# Nanobody edits against a VapC family toxin

Target, a type II toxin-antitoxin system VapC family toxin from an Omnitrophica bacterium: MSGTSLLLDTNVAIDFLAGEEGAVSFLNDALKKESVIAVSQITRIELLSYPDISDEEQNKVKSFLDGIEVILITEEVEARAIEIRRRNRLKLPDALILATAIACESTLVSNDSQLIRADIPGATVMKIGQG

Starting nanobody (VHH): QVQLQESGGGLVQAGGSLRLSCVASGRTLSNQAMVWFRQAPGKERKFVAAIFVFLTFYAESVKGRFTISRDNAKNTVHLQMNSLKPEDTAVYYCHSQINKNRLSYWGKGTQVTVSS

A model of the two together, with the target as the first chain:
């Protein structure tokens, strides 16, 4: 089966970097399926600004970000985030990440029940373990 | 643009070893997910091994026999193939996630033939 375009939310990226088995197994399966993996610019900011990060952990974050696509906040992403926030009570980072997924036609990978339940038009959200 | 070029294939007797290389040009591939796939005649392309940042992954059929590694100084990914079996006979392809819109970038492949 052909892979899909996947956008990881920040917590999934953190779980992967921490070596959580579910996240690592999910990413392994994505690689086997030739999926395209990305994160939003918001996720890059959150990962690099994580408090009390050790030098070793920071190097892992930088290596991870260098190894994938980071999708910038474009005018389209901004417009979609505005629309999302007008209709939903999502925090700005969540709205931007979801808007990024919609704009780049990617499936958002998240275990956040608020994002999963939001059911935003044009968005596809996948929980770890689905697929 | 990025181009991938595989090398190191050839004819080897069962039990032998080969080392495949995939050299990238056009941009640095350090830390990017690099995947080896193989395709036997008349069969679908199958996953062999992947390296992503600090992790390596292997198909069950090659675990313990194949080792994927990366040489960032030479912008090269290697696949060390030991204890080769006739079943490993295939064209081996190097693959990277380079382009948006589900376009993937593939090398042209290198033939590995394992004789009994």
């Amino acid at each position: 089966m052909s892979g899909t375009s996947l956008l990881l939310d920040t917590n999934v990226a953190i779980d992967f970097l921490a070596g959580e088995e579910g996240a690592v197994s999910f990413l392994n399966d994505a690689l086997k399926k030739e999926s395209v993996i990305a994160v939003s610019q918001i996720t890059r900011i959150e990962l690099l600004s994580y408090p009390d990060i050790s030098d070793e952990e920071q190097n892992k974050v930088k290596s991870f970000l260098d190894g994938i696509e980071v999708i910038l906040i474009t005018e389209e992403v901004e417009a979609r985030a505005i629309e999302i926030r007008r209709r939903n009570r999502l925090k700005l980072p969540d709205a931007l990440i979801l808007a990024t997924a919609i704009a780049c036609e990617s499936t958002l990978v998240s275990n956040d029940s608020q994002l999963i339940r939001a059911d935003i038009p044009g968005a596809t959200v996948m929980k770890i373990g689905q697929g | 643009q990025v181009q991938l070029q595989e090398s190191g294939g050839g004819l080897v007797q069962a039990g032998g070893s080969l080392r495949l290389s995939c050299v990238a040009s056009g941009r640095t591939l350090s830390n990017q997910a690099m995947v080896w796939f193989r395709q036997a005649p008349g069969k679908e392309r199958k996953f062999v091994a992947a390296i992503f940042v600090f992790l390596t992954f292997y198909a069950e059929s090659v675990k313990g026999r194949f080792t994927i590694s990366r040489d960032n100084a030479k912008n090269t990914v290697h696949l060390q193939m030991n204890s080769l079996k006739p079943e490993d006979t295939a064209v081996y392809y190097c693959h990277s996630q380079i382009n948006k819109n589900r376009l993937s970038y593939w090398g042209k492949g290198t033939q590995v033939t394992v004789s009994s």

The site is mostly helical, with neighbouring loops and strands. The binder's CDR2 residues F52, V53, F54, L55 and F57 cover a largely hydrophobic patch that includes target F16, V24, L31 and F64. In CDR1, N31 hydrogen-bonds to target D66, and in CDR3, Q97 bonds to the backbone of target S35. Framework aromatics rest against target K32 and E34.

All structures and binding outcomes here are computed predictions, not measurements. Numbering runs sequentially along each chain and follows no antibody scheme. Each mutant is made from, and compared with, the incumbent, the best design so far.

## 1. Leucine at 31

The edit N to L at position 31, in CDR1, is predicted to weaken binding. N31 lies against target S63 and D66 and hydrogen-bonds to the latter. Leucine is similar in size but has no polar group, which may be the cost, although the mutant has no reliable pose to confirm it.

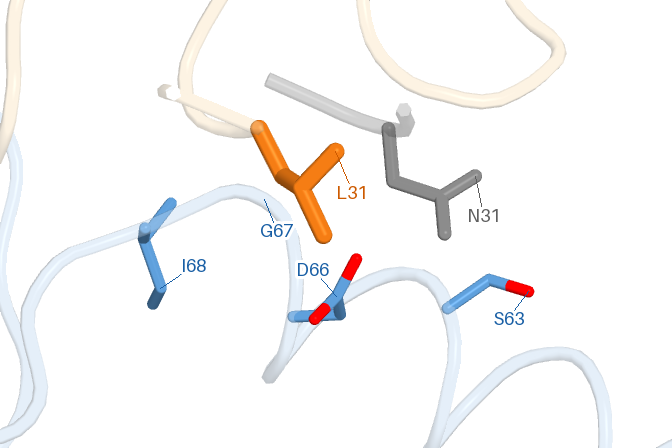
N to L at position 31, laid onto the incumbent's pose, with the old side chain gray, the new one orange and target S63, D66, G67 and I68 blue. Here and below, any dashes link polar atoms that lie close in one sampled model; the text follows the consensus of the predictions, so the two can differ.

## 2. Phenylalanine at 31

With N to F at position 31, predicted affinity falls sharply. The mutant's placement is uncertain, but a bulky nonpolar ring seems a poor replacement for an amide beside target S63 and D66.

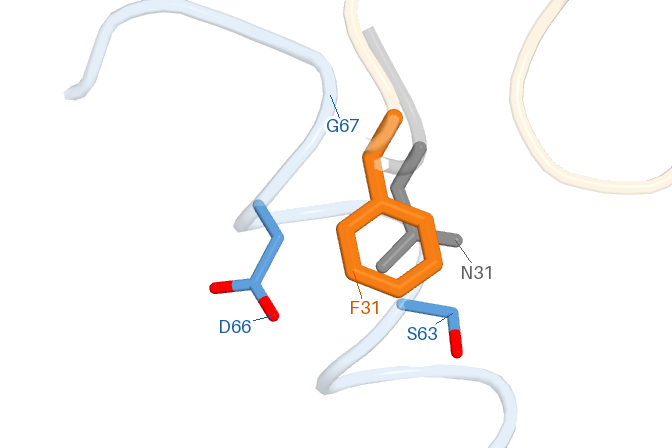
N to F at position 31, with target S63, D66 and G67.

## 3. Positions 55 and 102

This mutant combines L to I at position 55, in CDR2, with R to K at position 102, in CDR3, and is a poorer predicted binder. L55 sits on target F16 and V24, while R102 only grazes target S5 and V36. Isoleucine's branching near the backbone could spoil the fit, but no dependable pose emerges and the edits cannot be separated.

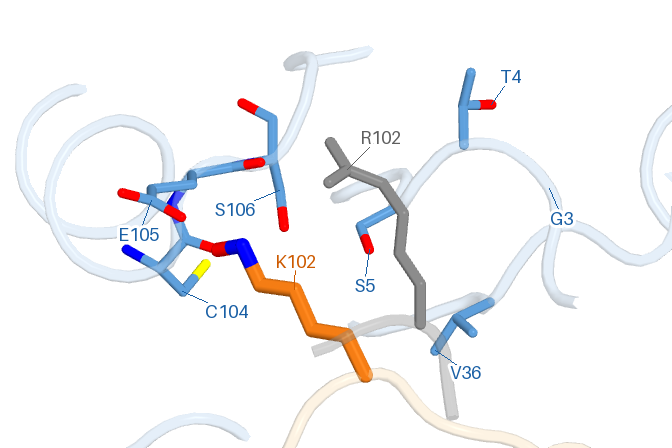
R to K at position 102, with target S5, V36 and C104 among the residues drawn.

## 4. Positions 30 and 31

S to R at position 30 and N to Y at position 31 together are predicted to bind worse. S30 only brushes target D66. Arginine could in principle pair with that carboxylate, but the mutant also gives up the N31 amide. Its pose is unresolved, so neither edit's share is known.

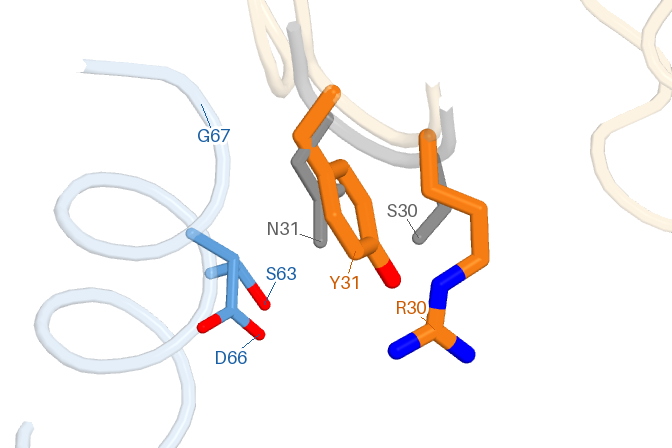
S to R at position 30 and N to Y at position 31, with target S63, D66 and G67.

## 5. Alanine at 31

After N to A at position 31, the modelled interaction gets weaker. The pose is again uncertain. Alanine is too small to crowd the target, so bulk alone cannot explain the results here. Their likeliest common cause is the loss of asparagine's well-placed hydrogen bonding.

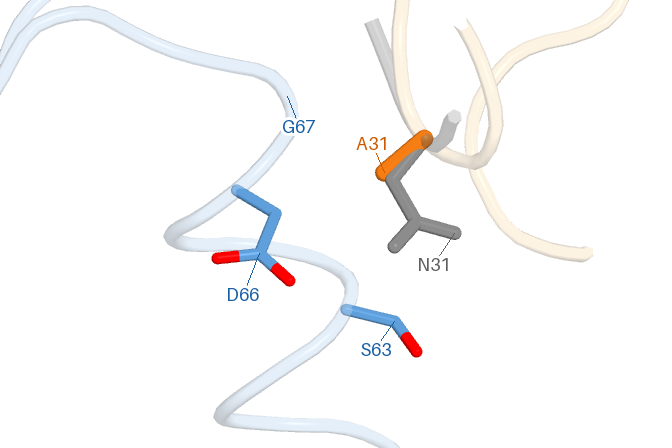
N to A at position 31, with target S63, D66 and G67.

## 6. Positions 50, 54 and 55

The CDR2 edits A to V at position 50, F to I at position 54 and L to P at position 55 are predicted to weaken binding greatly. In the incumbent, A50 is just within reach of target L31, F54 meets target L17 and K60, and L55 covers target F16 and V24. Proline may distort the loop, but with simultaneous edits and no trustworthy pose, that is conjecture.

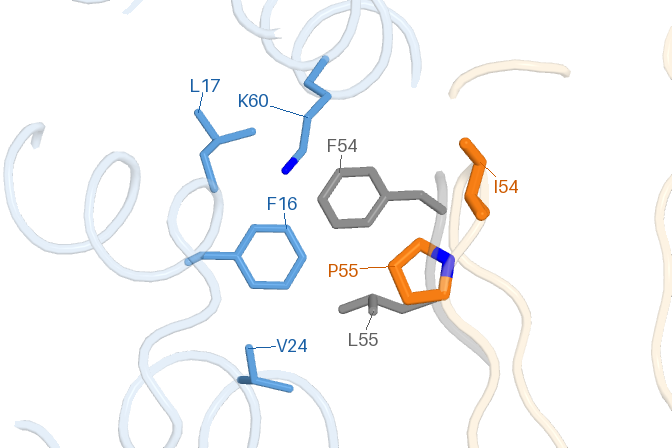
F to I at position 54 and L to P at position 55, laid onto the incumbent's pose, with target F16, L17, V24 and K60.

## 7. Tyrosine at 55

L to Y at position 55 is predicted to bind far better, and this mutant becomes the incumbent. Tyrosine keeps leucine's packing on target F16 and V24 and adds a hydrogen bond to the F16 backbone. A ring with a polar tip appears to suit a hydrophobic surface bordered by accessible backbone.

Elsewhere, F52 gains contact with target L31 and the backbone of binder N101 bonds to target E69, while binder N31 stops packing against D66.

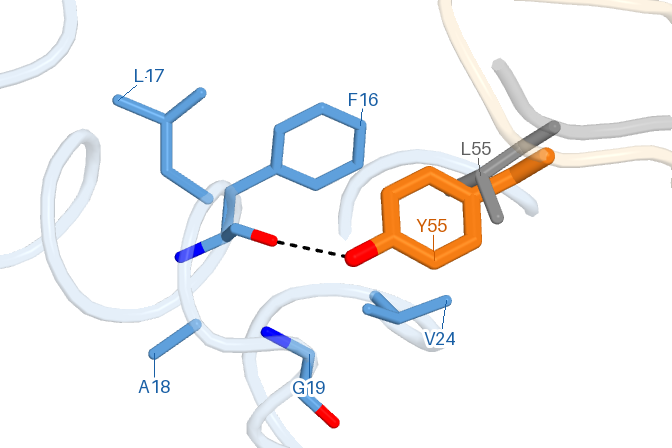
L to Y at position 55, with target F16, L17, A18, G19 and V24.

## 8. Positions 54 and 102

Predicted affinity falls steeply with F to E at position 54 and R to I at position 102. In the incumbent, F54 lies on target K60 and S63. R102 packs against target V36 and C104, bonds to the C104 backbone, and uses its own backbone to bond to target E69. Isoleucine lacks arginine's reach and polar end, but the mutant cannot be placed confidently and either edit could be responsible.

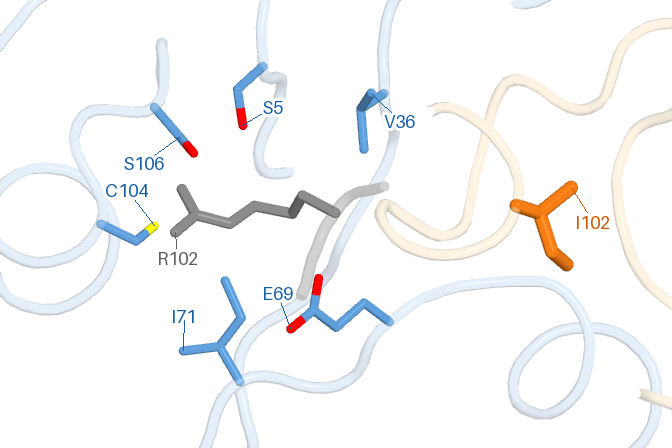
R to I at position 102, laid onto the incumbent's pose, with target V36, E69 and C104 among the residues drawn.

## 9. Tryptophan at 50

A to W at position 50 gives a much poorer predicted binder. A50 sits directly against target L31 in the incumbent. There is probably no room for an indole, though the mutant yields no firm pose in which to see a clash.

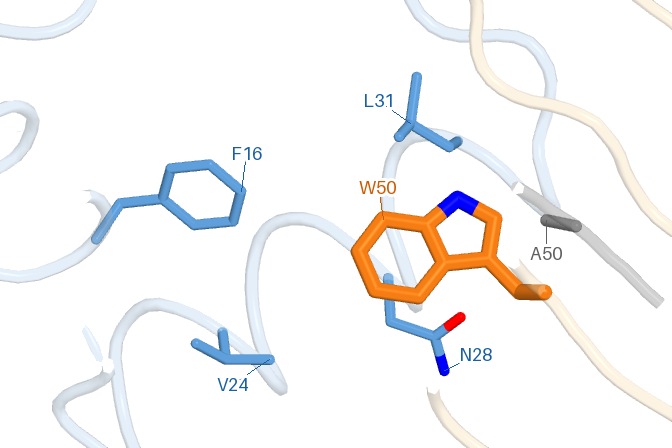
A to W at position 50, with target F16, V24, N28 and L31.

## 10. Arginine at 100

K to R at position 100, in CDR3, leaves predicted affinity about the same, and the incumbent stays. Both positive side chains only skim target E69. Binder N99 loses a hydrogen bond to the backbone of target I68, at no evident cost.

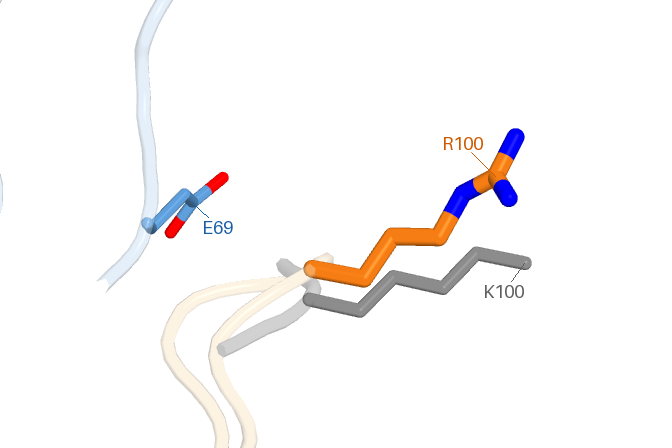
K to R at position 100, with target E69.

## 11. Positions 30, 31 and 52

With S to A at position 30, N to S at position 31 and F to Q at position 52, the modelled interaction gets much weaker. F52 packs against target F16, L31, F64 and I68, whereas glutamine hardly reaches F16 and F64. Serine at 31 touches target D66 but lacks asparagine's bond to the target S63 backbone, and alanine at 30 makes no lasting contact.

Binder V53 also leaves target F64, and N101 loses its bond to target E69. Removing the ring from the hydrophobic patch is a plausible main cause, though it is not isolated.

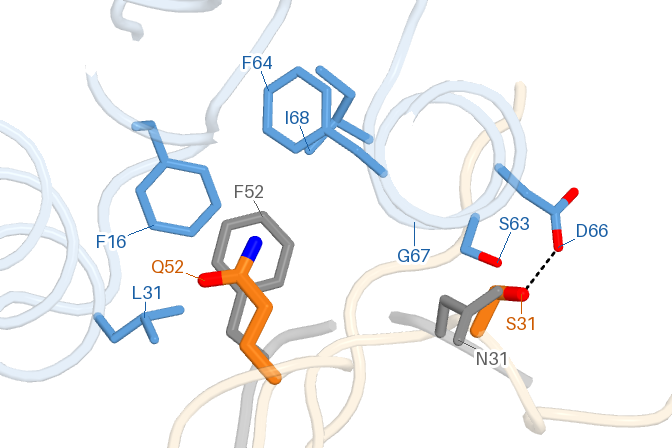
N to S at position 31 and F to Q at position 52, with target F16, L31, S63, F64, D66, G67 and I68.

## 12. Positions 98 and 104

The CDR3 edits I to F at position 98 and S to D at position 104 are predicted to strengthen binding, and both are carried forward. I98 has no stable contact, while F98 settles among target L27, L31, S35, V36, I37 and I68. Position 104 stays off the target before and after. This suggests the ring drives the gain by filling a hydrophobic hollow, although an indirect effect of D104 remains possible.

Binder N31, F47 and Q97 gain packing on target D66, L31 and E34 respectively. Binder F52 leaves target L31, V53 leaves target F64, and N99 loses a bond to the target D66 backbone.

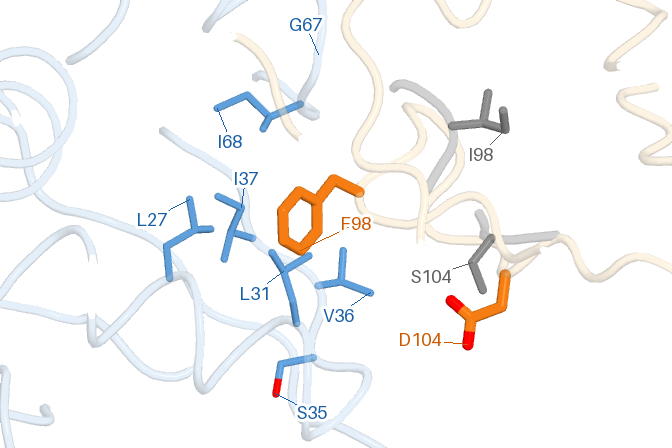
I to F at position 98 and S to D at position 104, with the old binder laid onto the new pose and target L27, L31, S35, V36, I37, G67 and I68.

## 13. Positions 53, 54 and 99

V to L at position 53, F to E at position 54 and N to K at position 99 make a better predicted binder, which takes over as incumbent. V53 touches only target S63, while the longer leucine also reaches F16 and F64. E54 replaces packing on target K60 with a salt bridge. N99 scarcely meets target E69, whereas lysine lies along G67, I68 and E69 and bonds to the D66 backbone.

Binder V35 gains contact with target L31 as F47 loses it, and the K100 backbone bonds to target E69. Each edit could contribute. E54's presence here hints that isoleucine at 102 was the problem in mutant 8, though the backgrounds differ.

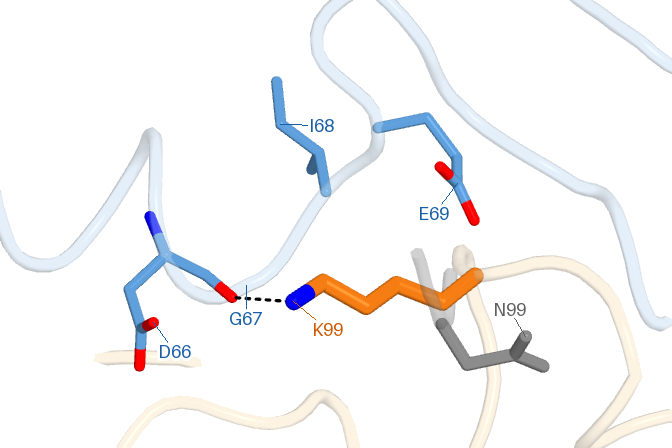
N to K at position 99, with target D66, G67, I68 and E69.

## 14. Positions 32 and 100

Q to L at position 32, in CDR1, with K to R at position 100 is predicted to bind about as well as the incumbent, which remains. Leucine gives up glutamine's hydrogen bond to the target D66 backbone. Arginine keeps lysine's packing on target V36 and the main-chain bond to E69, and F98 adds contact with target L27. The glutamine's bond therefore looks dispensable, or is offset.

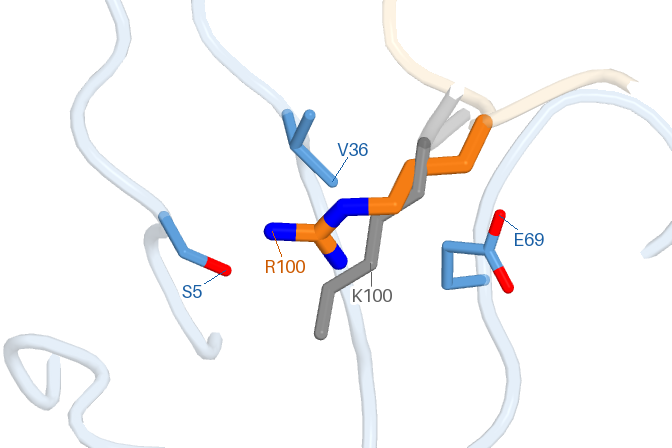
K to R at position 100, with target S5, V36 and E69.

## 15. Arginine at 100 on the current incumbent

K to R at position 100 alone makes no appreciable difference to predicted binding and is not kept. Arginine trades packing on target V36 for a hydrogen bond to target S5. The bond to target E69 survives, as it comes from the binder's backbone.

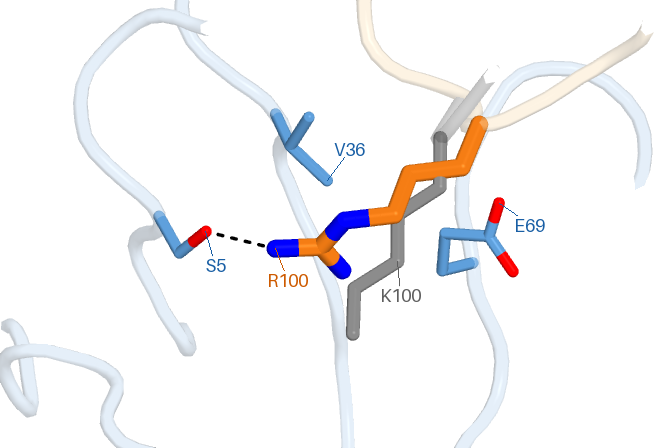
K to R at position 100, beside target S5, V36 and E69.

## 16. Positions 32, 33 and 100

Predicted affinity falls when Q to L at position 32, A to P at position 33 and K to R at position 100 are combined. Proline presses on target L31 and G67, where alanine only grazes L31. Leucine loses the bond to the target D66 backbone, and arginine forms a salt bridge with target E69 in place of the V36 contact and backbone bond.

F52 gains target I68, but F98 loses packing on target A30 and L31 and its backbone pairing with target I37. Since mutant 14 carries the other edits without predicted harm, proline is the likely cause.

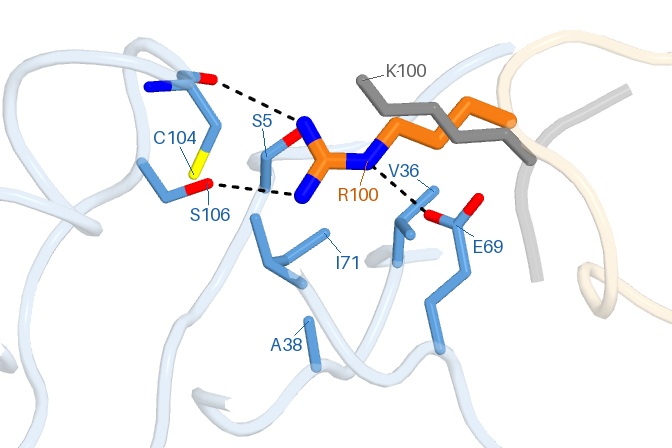
K to R at position 100, with target S5, V36 and E69 among the residues drawn.

## 17. Proline at 33

A to P at position 33 alone is predicted to bind worse. Proline packs against target G67, and contacts increase elsewhere: binder Q32 bonds to target D66, F52 meets target I68, and Y55 meets target G19. These contacts do not explain the decline. Proline's rigid backbone and missing amide hydrogen may strain CDR1.

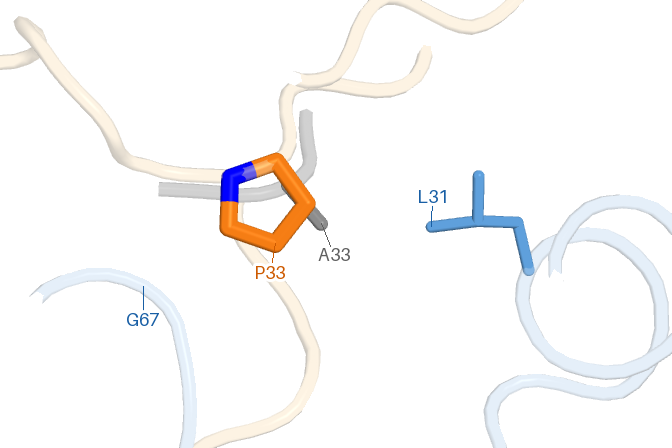
A to P at position 33, with target L31 and G67.

## 18. Positions 33, 100 and 103

With A to P at position 33, K to R at position 100 and L to G at position 103, the modelled interaction gets weaker. Proline again meets target G67, and F52 gains target I68. Arginine keeps lysine's contacts and adds packing on target E69, while position 103 has no lasting contact either way.

F98 loses the same contacts as in mutant 16. Proline alone lowers predicted affinity without those losses, so it may account for this result too.

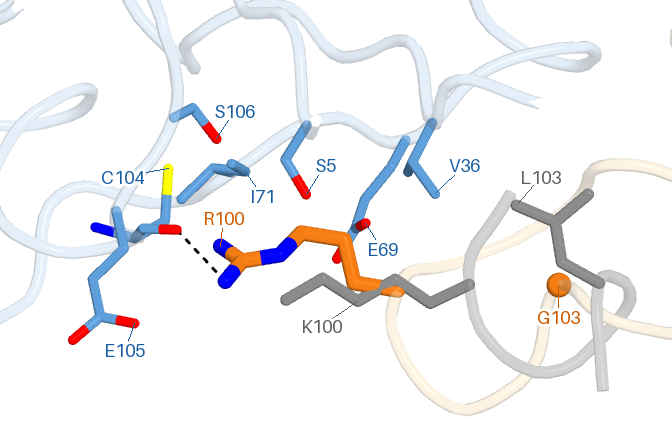
K to R at position 100 and L to G at position 103, with target S5, V36, E69 and C104 among the residues drawn.

## The resulting design

Mutant 13 is the best overall. It has a confidently modelled interface and is predicted to bind far better than the start. It carries L53, E54 and Y55 in CDR2, and F98, K99 and D104 in CDR3.

Final sequence: QVQLQESGGGLVQAGGSLRLSCVASGRTLSNQAMVWFRQAPGKERKFVAAIFLEYTFYAESVKGRFTISRDNAKNTVHLQMNSLKPEDTAVYYCHSQFKKNRLDYWGKGTQVTVSS

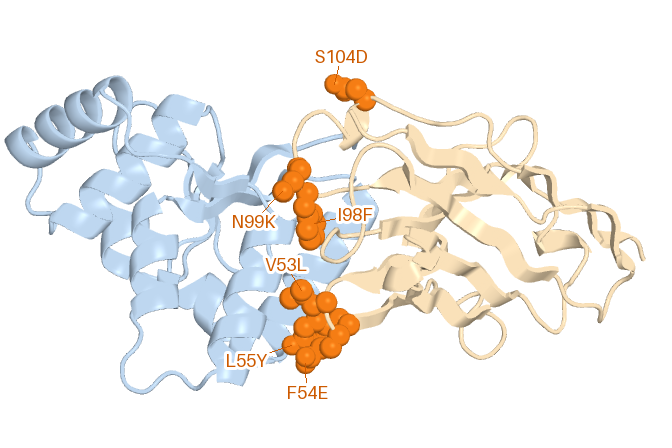
The final complex, with the target pale blue, the binder pale orange and the side chains that differ from the start as orange spheres.

## What this target wants

The predictions favor broad hydrophobic coverage of target F16, V24, L31 and F64 by binder F52, L53, Y55 and F57. Tyrosine at 55 has the clearest support, as a single edit that both packs and bonds to the target's backbone. They also favor an aromatic at 98, lying among target A30, L31, I37 and I68 while its backbone pairs with target S35 and I37.

Around that core, they favor polar partners: asparagine at 31 for target S63 and D66, glutamate at 54 for target K60, and lysine at 99 along target D66 to E69. The evidence for 53, 54, 98 and 99 comes from combined edits. Position 100 accepts lysine or arginine.

The predictions argue against replacing N31, putting a bulky residue at 50 or placing proline at 33. More tentatively, they disfavor a polar residue at 52, isoleucine or proline at 55, and replacing R102.